The target is a PIN domain nuclease from Leptospira stimsonii.

Target sequence: MSRIILDSSVWIEYLGNSNSSIAAKVDELIDAENVYTNDLILSELVPFLKIRKQSKIISSLEAIERFSLKIDWNQIIEYQVSNLKNGINKVGIPDLIIAQNVVQNKAILFTLDKHFKLMSKNIKLKIY

Starting minibinder sequence: MTLLEQMRNLSATVRSDDAGGVPPDSELGKRVQRIERLIVNRLRKEAKEEGMTEEFKRLFPNN

The two are predicted to dock like this:
Amino acid sequence: MSRIILDSSVWIEYLGNSNSSIAAKVDELIDAENVYTNDLILSELVPFLKIRKQSKIISSLEAIERFSLKIDWNQIIEYQVSNLKNGINKVGIPDLIIAQNVVQNKAILFTLDKHFKLMSKNIKLKIY
Amino acid sequence: MTLLEQMRNLSATVRSDDAGGVPPDSELGKRVQRIERLIVNRLRKEAKEEGMTEEFKRLFPNN
């Protein structure tokens, strides 16, 4: 059973759009108990939820099982060198850390962000 | 956070009548409940592994 990490773009769409075209797929992944997160993704989501006082949503997201961030900075550098050599510019360090976390855990990333999809061609990052 | 603390925190969240601006019959409410079921199922398995089945049953009596 493949483990899936939903990035903040997917969470924002799922939680913010009742008519989202991805909702059935996210429902399916949650029901299959395939969904994981990490502290970087939560750090992107929780501040906006706190401003909106969405405490129940925050508590639920923070309780999802997390893959620990174990940052290999040399690999982060090599990821960015590979991106630049392939004409992929402006990928931020947070996205590289997320990509590394997904790869380290042999997981699959579900994302709406084109930068991850572009990187998947030169980094061993699996996209859902 | 210990397993017992995790179970107590989720139990309080699930039992909350205050939806926090999230109507339980709305699409968002249903999605939040789906996430809660994912977490409850993990906690049930962990409680069984740690010998805490009675504590789990007390905190989640309908599960």

All structures and effects described here come from computation, not from experiment.

The first step changes the binder's Arg31 to Met and Arg42 to Phe, and the modelled interface deteriorates sharply. In the second helix, Arg31 hydrogen-bonds to the backbone of target Tyr14, Asn17 and Ser18, and Arg42 to that of target Ala63. Both new side chains still touch the target, but neither can donate a hydrogen bond, which may explain the decline.

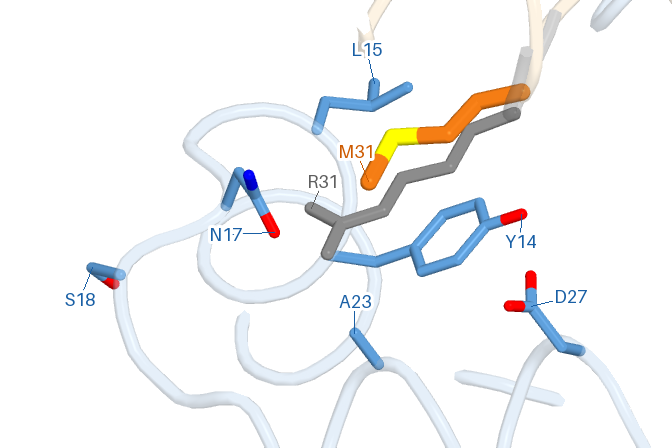
Arg31 to Met near target Tyr14, Asn17 and Ser18, with the old side chain gray, the new one orange and target residues blue. The close-ups each come from a single predicted structure, whose polar contacts are dashed; the text counts only contacts that most of the models share.

Changing Leu28 to Gly along with Arg42 to Phe is also predicted to be very harmful, and no reliable binding pose emerges. Leu28 normally rests against target Leu15 and Ile57. Glycine has no side chain to cover that hydrophobic patch and tends to loosen helices, so it may compound the loss of Arg42.

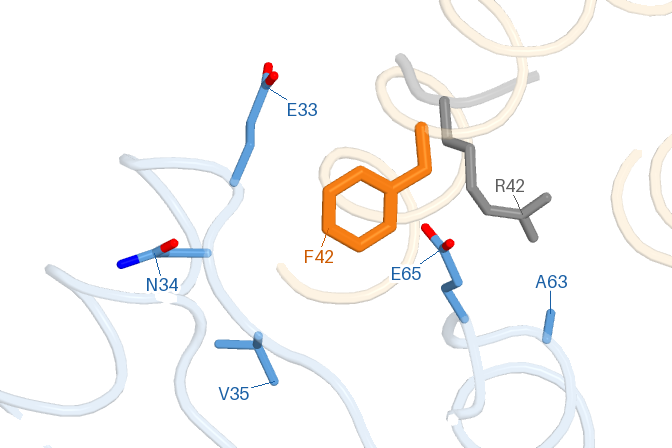
Arg42 to Phe near target Ala63 and Glu65.

Next come Leu38 to Thr, Asn41 to Asp and Arg42 to Gln. The modelled interface deteriorates badly, leaving the binder's position uncertain. The original residues meet target Ile30, Glu33 and Glu65. Shrinking the leucine, adding an acid beside Glu33 and removing a positive charge near Glu65 could all be poor matches for this acidic region.

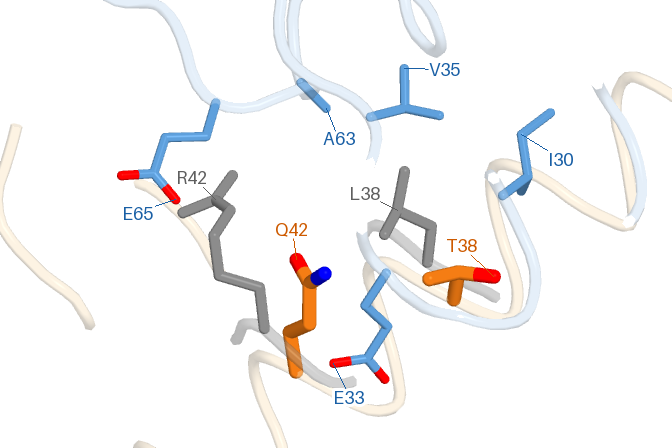
Leu38 to Thr and Arg42 to Gln near target Ile30, Glu33 and Glu65.

A step combining Thr13 to Gln, Val14 to Asp, Val32 to Asp and Ile39 to Trp is predicted to do great harm. Without a dependable pose, the cause is speculative. Asp32 would put a charge near hydrophobic target Ile57, and tryptophan may be too bulky where Ile39 fits against target Ser60 and Ala63.

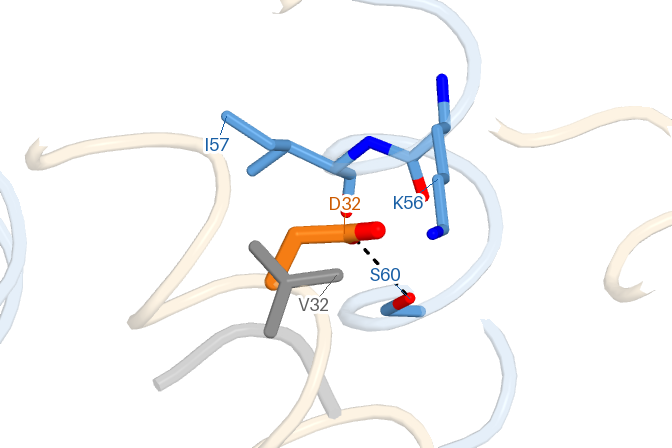
Val32 to Asp near target Lys56, Ile57 and Ser60.

With Thr13 to Asn, Asp17 to Leu and Lys45 to Arg, the modelled interface improves. Asn13, in the first helix, keeps threonine's contacts and adds hydrogen bonds to target Ser60 and the backbone of target Lys56, plausibly because its amide can both donate and accept. Leu17 makes no lasting contact, and Arg45 preserves a salt bridge with target Glu33. All three replacements carry forward in what is now the current lead.

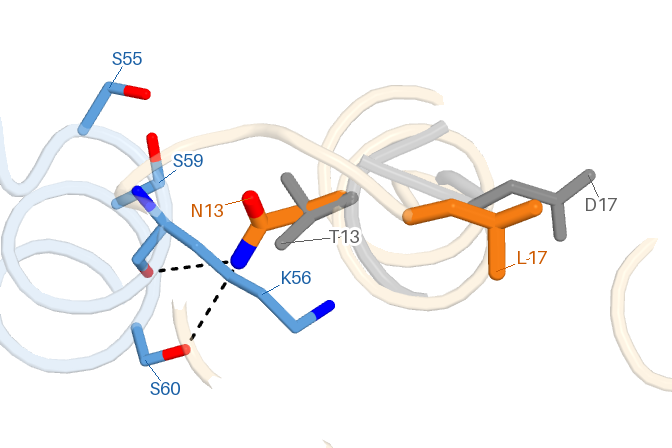
Thr13 to Asn and Asp17 to Leu near target Lys56, Ser59 and Ser60.

The following step makes Glu27 to Asp, Arg34 to Met, Glu36 to Gln and Asn41 to His, and the modelled interface deteriorates greatly. Met34 gives up salt bridges with target Asp27 and Asp31, Gln36 gives up the one with target Lys56, and binder Asn13 also lets go of Lys56. These losses apparently outweigh the gains, which include a hydrogen bond from position 27 to target Ser18. His41 keeps asparagine's bond to target Glu33.

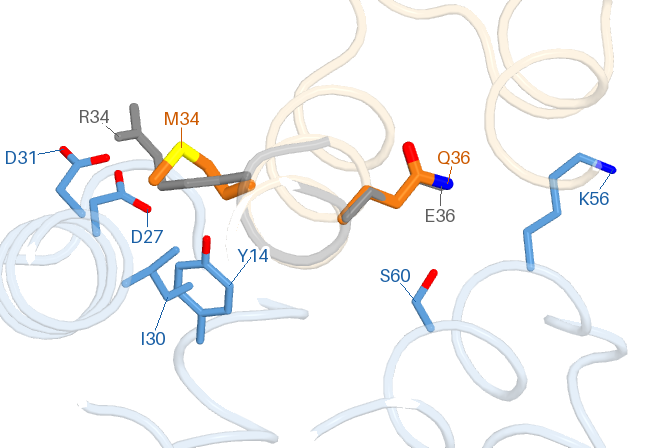
Arg34 to Met and Glu36 to Gln near target Asp27, Asp31 and Lys56.

Arg31 to Thr with Val32 to Met is predicted to be harmless, though no advance, so the current lead stays. Thr31 retains packing on target Tyr14 but none of arginine's hydrogen bonds, while Met32 touches target Lys56 and Ile57 as valine does. The contacts do not explain this tolerance, but it shows that Arg31 is not always indispensable.

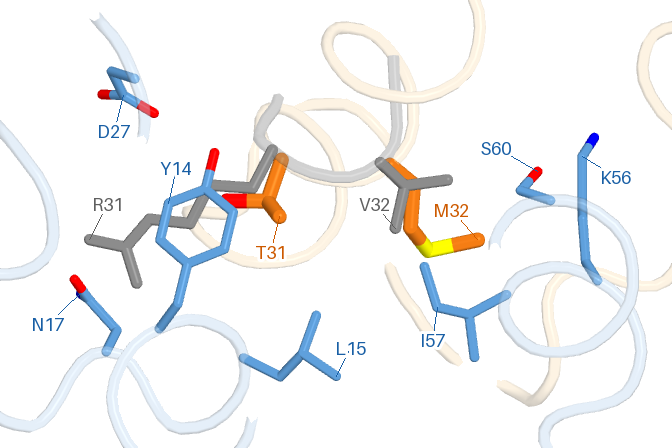
Arg31 to Thr and Val32 to Met near target Tyr14, Lys56 and Ile57.

Changing Ser16 to Gln and Arg45 back to Lys leaves the modelled interface about as good as before, and neither replacement is kept. Position 16 bonds to target Lys56 through its own backbone, which glutamine does equally well. Either basic residue at 45 pairs with target Glu33, suggesting that charge matters more than shape there.

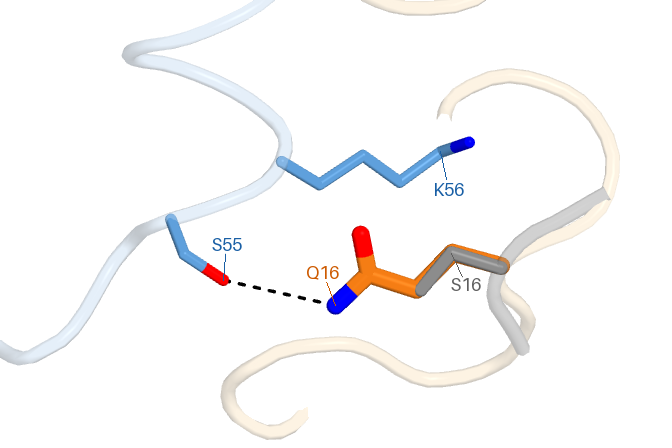
Ser16 to Gln near target Ser55 and Lys56.

Together, Asp18 to Glu, Gly20 to Ser, Glu36 to Asp and Asn63 to Ala are predicted to be helpful. The shorter Asp36 holds the salt bridge with target Lys56 while adding a hydrogen bond to target Ser60. Binder Ser20 and Leu17 now lie against Lys56, and binder Leu38 and Ile39 reach target Ile64, although Asn13 and Val14 shed some contacts. Glu18 and Ala63 have no stable partner on the target. The gain belongs to the set, and all four enter the current lead.

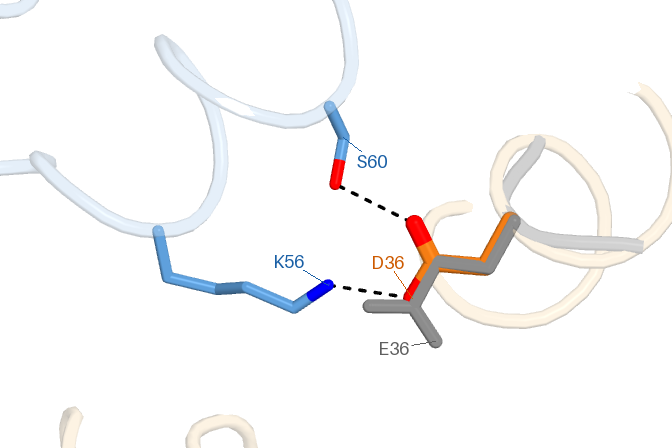
Glu36 to Asp between target Lys56 and Ser60.

After Arg31 to Ala, Ile35 to Leu and Ile39 to Asp, the modelled interface deteriorates severely. The binder shifts: Leu35 meets target Tyr14 and Ile57 instead of Trp11, Ser60 and Ile64, and Ala31 hardly reaches the target. Asp39 finds a salt bridge with target Lys56 but abandons target Ala63 and Ile64. New polar contacts seem a poor exchange for the original hydrophobic fit.

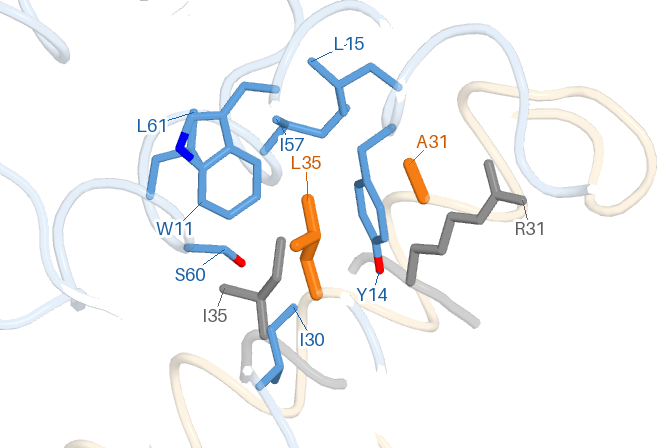
Ile35 to Leu and Arg31 to Ala near target Trp11, Tyr14, Ile57 and Ser60.

Pairing Ser16 to Gln with Arg34 to Ile is predicted to be strongly harmful. Ile34 still touches target Ile30 but cannot form arginine's salt bridges with target Asp27 and Asp31. Gln16 loses only a glancing contact and was tolerated in an earlier design, so the missing charge is the likelier cause.

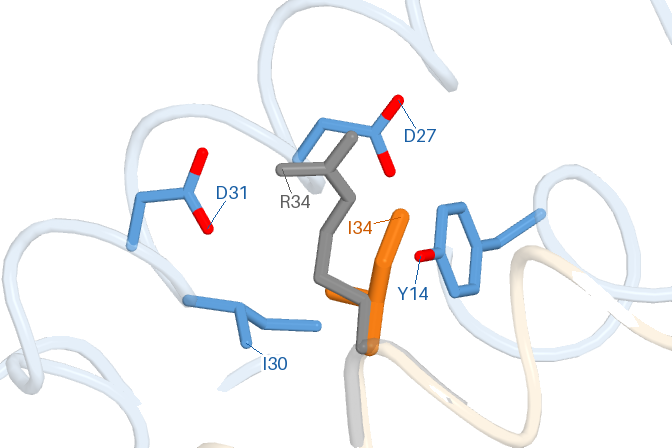
Arg34 to Ile near target Asp27, Ile30 and Asp31.

The modelled interface deteriorates when Leu28 to Tyr accompanies Arg31 to Thr. Tyr28 hydrogen-bonds to the backbone of target Ile57 but leaves target Leu15, Thr31 lacks arginine's backbone bonds, and binder Asn13 loses its hold on target Lys56 and Ser60. Since Thr31 was tolerated before, the larger ring may be what disturbs the fit.

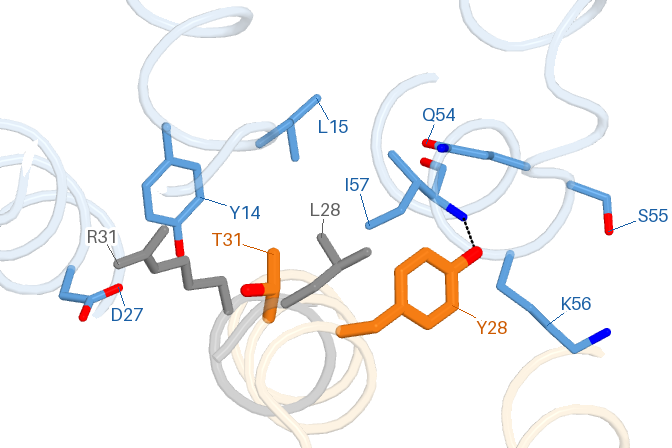
Leu28 to Tyr and Arg31 to Thr near target Tyr14, Leu15 and Ile57.

Leu17 to Asn, Ser20 to Asn and Ile35 to Ala are collectively predicted to be very harmful, with no trustworthy pose remaining. In the current lead, Leu17 and Ser20 flank target Lys56, while Ile35 nestles against target Trp11, Ser60 and Ile64. Alanine is probably too small to fill that central site.

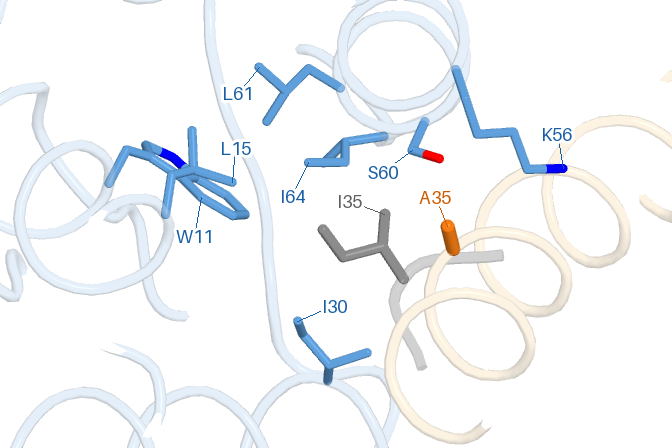
Ile35 to Ala near target Trp11, Ser60 and Ile64.

Another step brings Leu17 to Gly, Arg31 to Lys and Asp36 to Glu, and the modelled interface deteriorates. Gly17 only grazes target Lys56, Lys31 bonds to the backbone of target Tyr14 but no longer Asn17 or Ser18, and Glu36 keeps its salt bridge while dropping the bond to target Ser60. These partial losses may add up, despite some contacts regained by binder Asn13 and Val14.

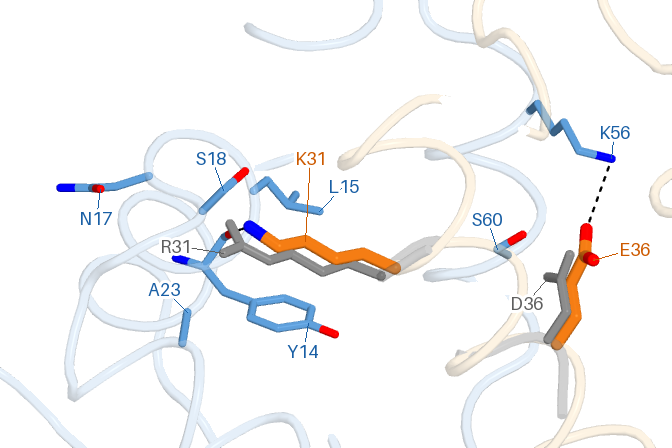
Arg31 to Lys and Asp36 to Glu near target Tyr14, Ser18, Lys56 and Ser60.

Val22 to Ile together with Leu43 to Tyr improves the modelled interface. In the loop between the helices, valine only brushes target Gln54, whereas the longer isoleucine settles against target Lys56 and Ile57. Binder Asn13 rearranges too, trading its bond to target Ser60 for bonds to Lys56 and Ser59. Tyr43 makes no persistent contact, so Ile22 is the more plausible contributor, but the current lead takes both.

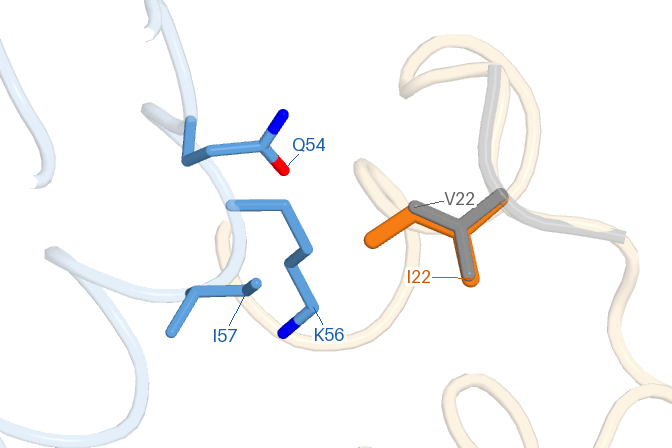
Val22 to Ile near target Gln54, Lys56 and Ile57.

Changing Asn13 to Met, Ile22 to Val and Leu38 to Arg is predicted to be highly harmful. Met13 retains packing but no hydrogen bonds, and Val22 withdraws from target Lys56 and Ile57. Arg38 gains a salt bridge with target Glu65 while losing target Ile64, a trade that does not rescue the design.

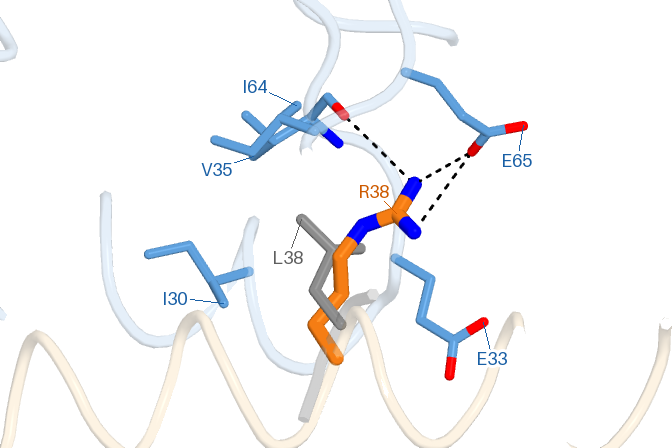
Leu38 to Arg near target Ile30, Glu33, Ile64 and Glu65.

With Leu17 to Asp, Ser20 to Ala, Ile22 to Val and Ile39 to Val, the modelled interface deteriorates steeply. Positions 17, 20 and 22 all lose touch with target Lys56, and the shorter Val39 no longer reaches target Ser60. Asp17 forms no salt bridge despite its charge, suggesting that this position serves better by covering the lysine's hydrocarbon stem.

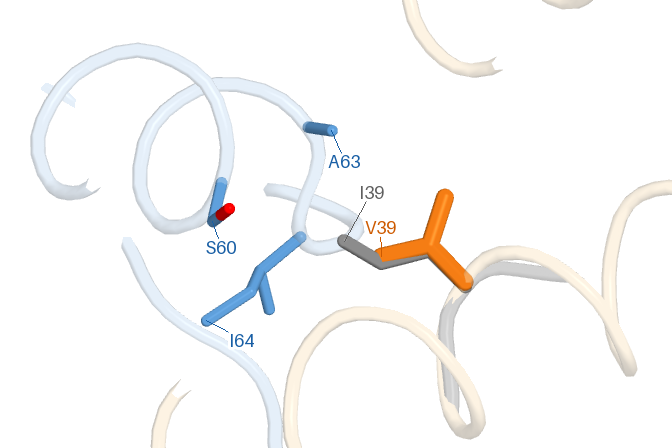
Ile39 to Val near target Ser60, Ala63 and Ile64.

Restoring three starting residues, through Asn13 to Thr, Leu17 to Asp and Ile22 to Val, is predicted to do major harm. Thr13 touches target Lys56 and Ser59 without hydrogen-bonding to them, and Asp17 and Val22 fall away from Lys56. Farther off, binder Arg42 loses the salt bridge it now makes with target Glu65. The result supports the joint value of the three residues removed.

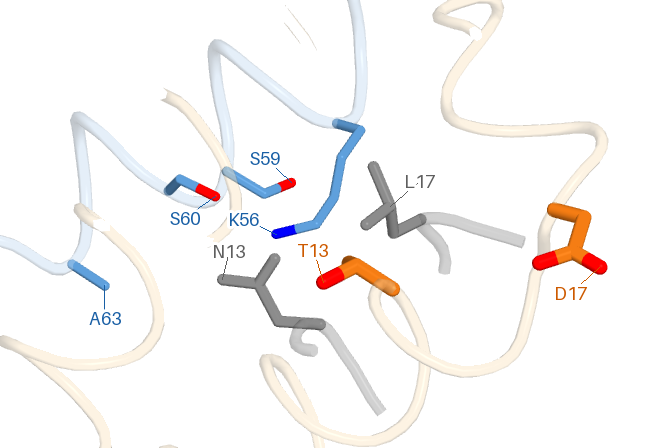
Asn13 to Thr and Leu17 to Asp near target Lys56 and Ser59.

For Asn13 to Ser, Arg15 to Pro and Arg44 to Lys, the modelled interface deteriorates. Serine seems too short to reproduce asparagine's bonds and makes only faint contact with target Lys56 and Ser59. Pro15 picks up target Ser55 but may strain the first helix, and position 44 has no regular target contact with either residue.

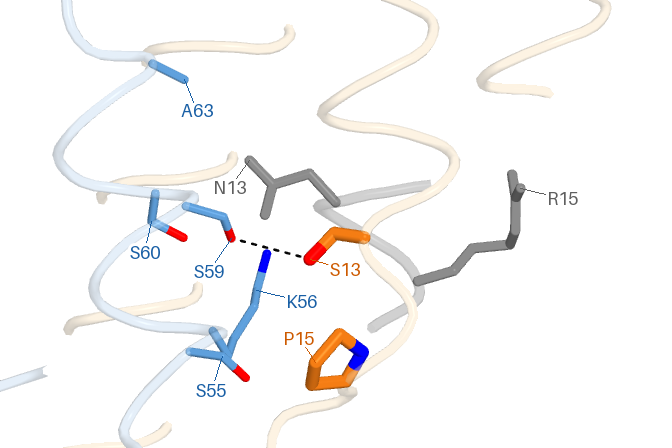
Asn13 to Ser and Arg15 to Pro near target Ser55, Lys56 and Ser59.

The best design overall is the one formed by adding Ile22 and Tyr43, and its confidently modelled interface is predicted to be far better than the starting one.

Final sequence: MTLLEQMRNLSANVRSLEASGIPPDSELGKRVQRIDRLIVNRYRREAKEEGMTEEFKRLFPNA

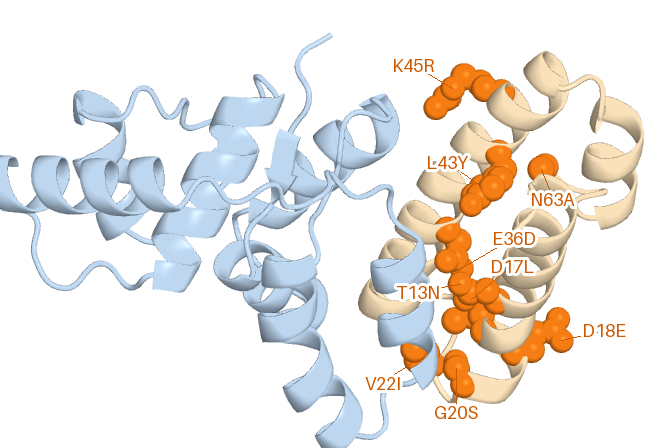
The whole final complex, with the target pale blue, the binder pale orange and side chains that differ from the start shown as orange spheres.

For this target, the predictions favor a well-filled hydrophobic center: binder Leu28 against target Leu15 and Ile57, Ile35 against Trp11 and Ile64, and Leu38 and Ile39 over the surface formed by Ile30, Ala63 and Ile64. They also favor surrounding target Lys56, with binder Leu17, Ser20 and Ile22 packed against it, an amide at 13 bonding to it and target Ser59, and a short acid at 36 linking it to target Ser60.

The acidic side of the target is best met with positive charge: binder Arg34 for Asp27 and Asp31, Arg42 for Glu65, and arginine or lysine at 45 for Glu33, which also takes a hydrogen bond from Asn41. Binder Arg31 suits the exposed backbone around target Tyr14, although threonine is tolerated alongside Met32. Because the replacements always came in groups, these preferences are inferences. On that footing, the predictions argue against neutralizing positions 34 and 42, shrinking or charging the central hydrophobic residues, and stripping the packing and hydrogen bonds from around target Lys56.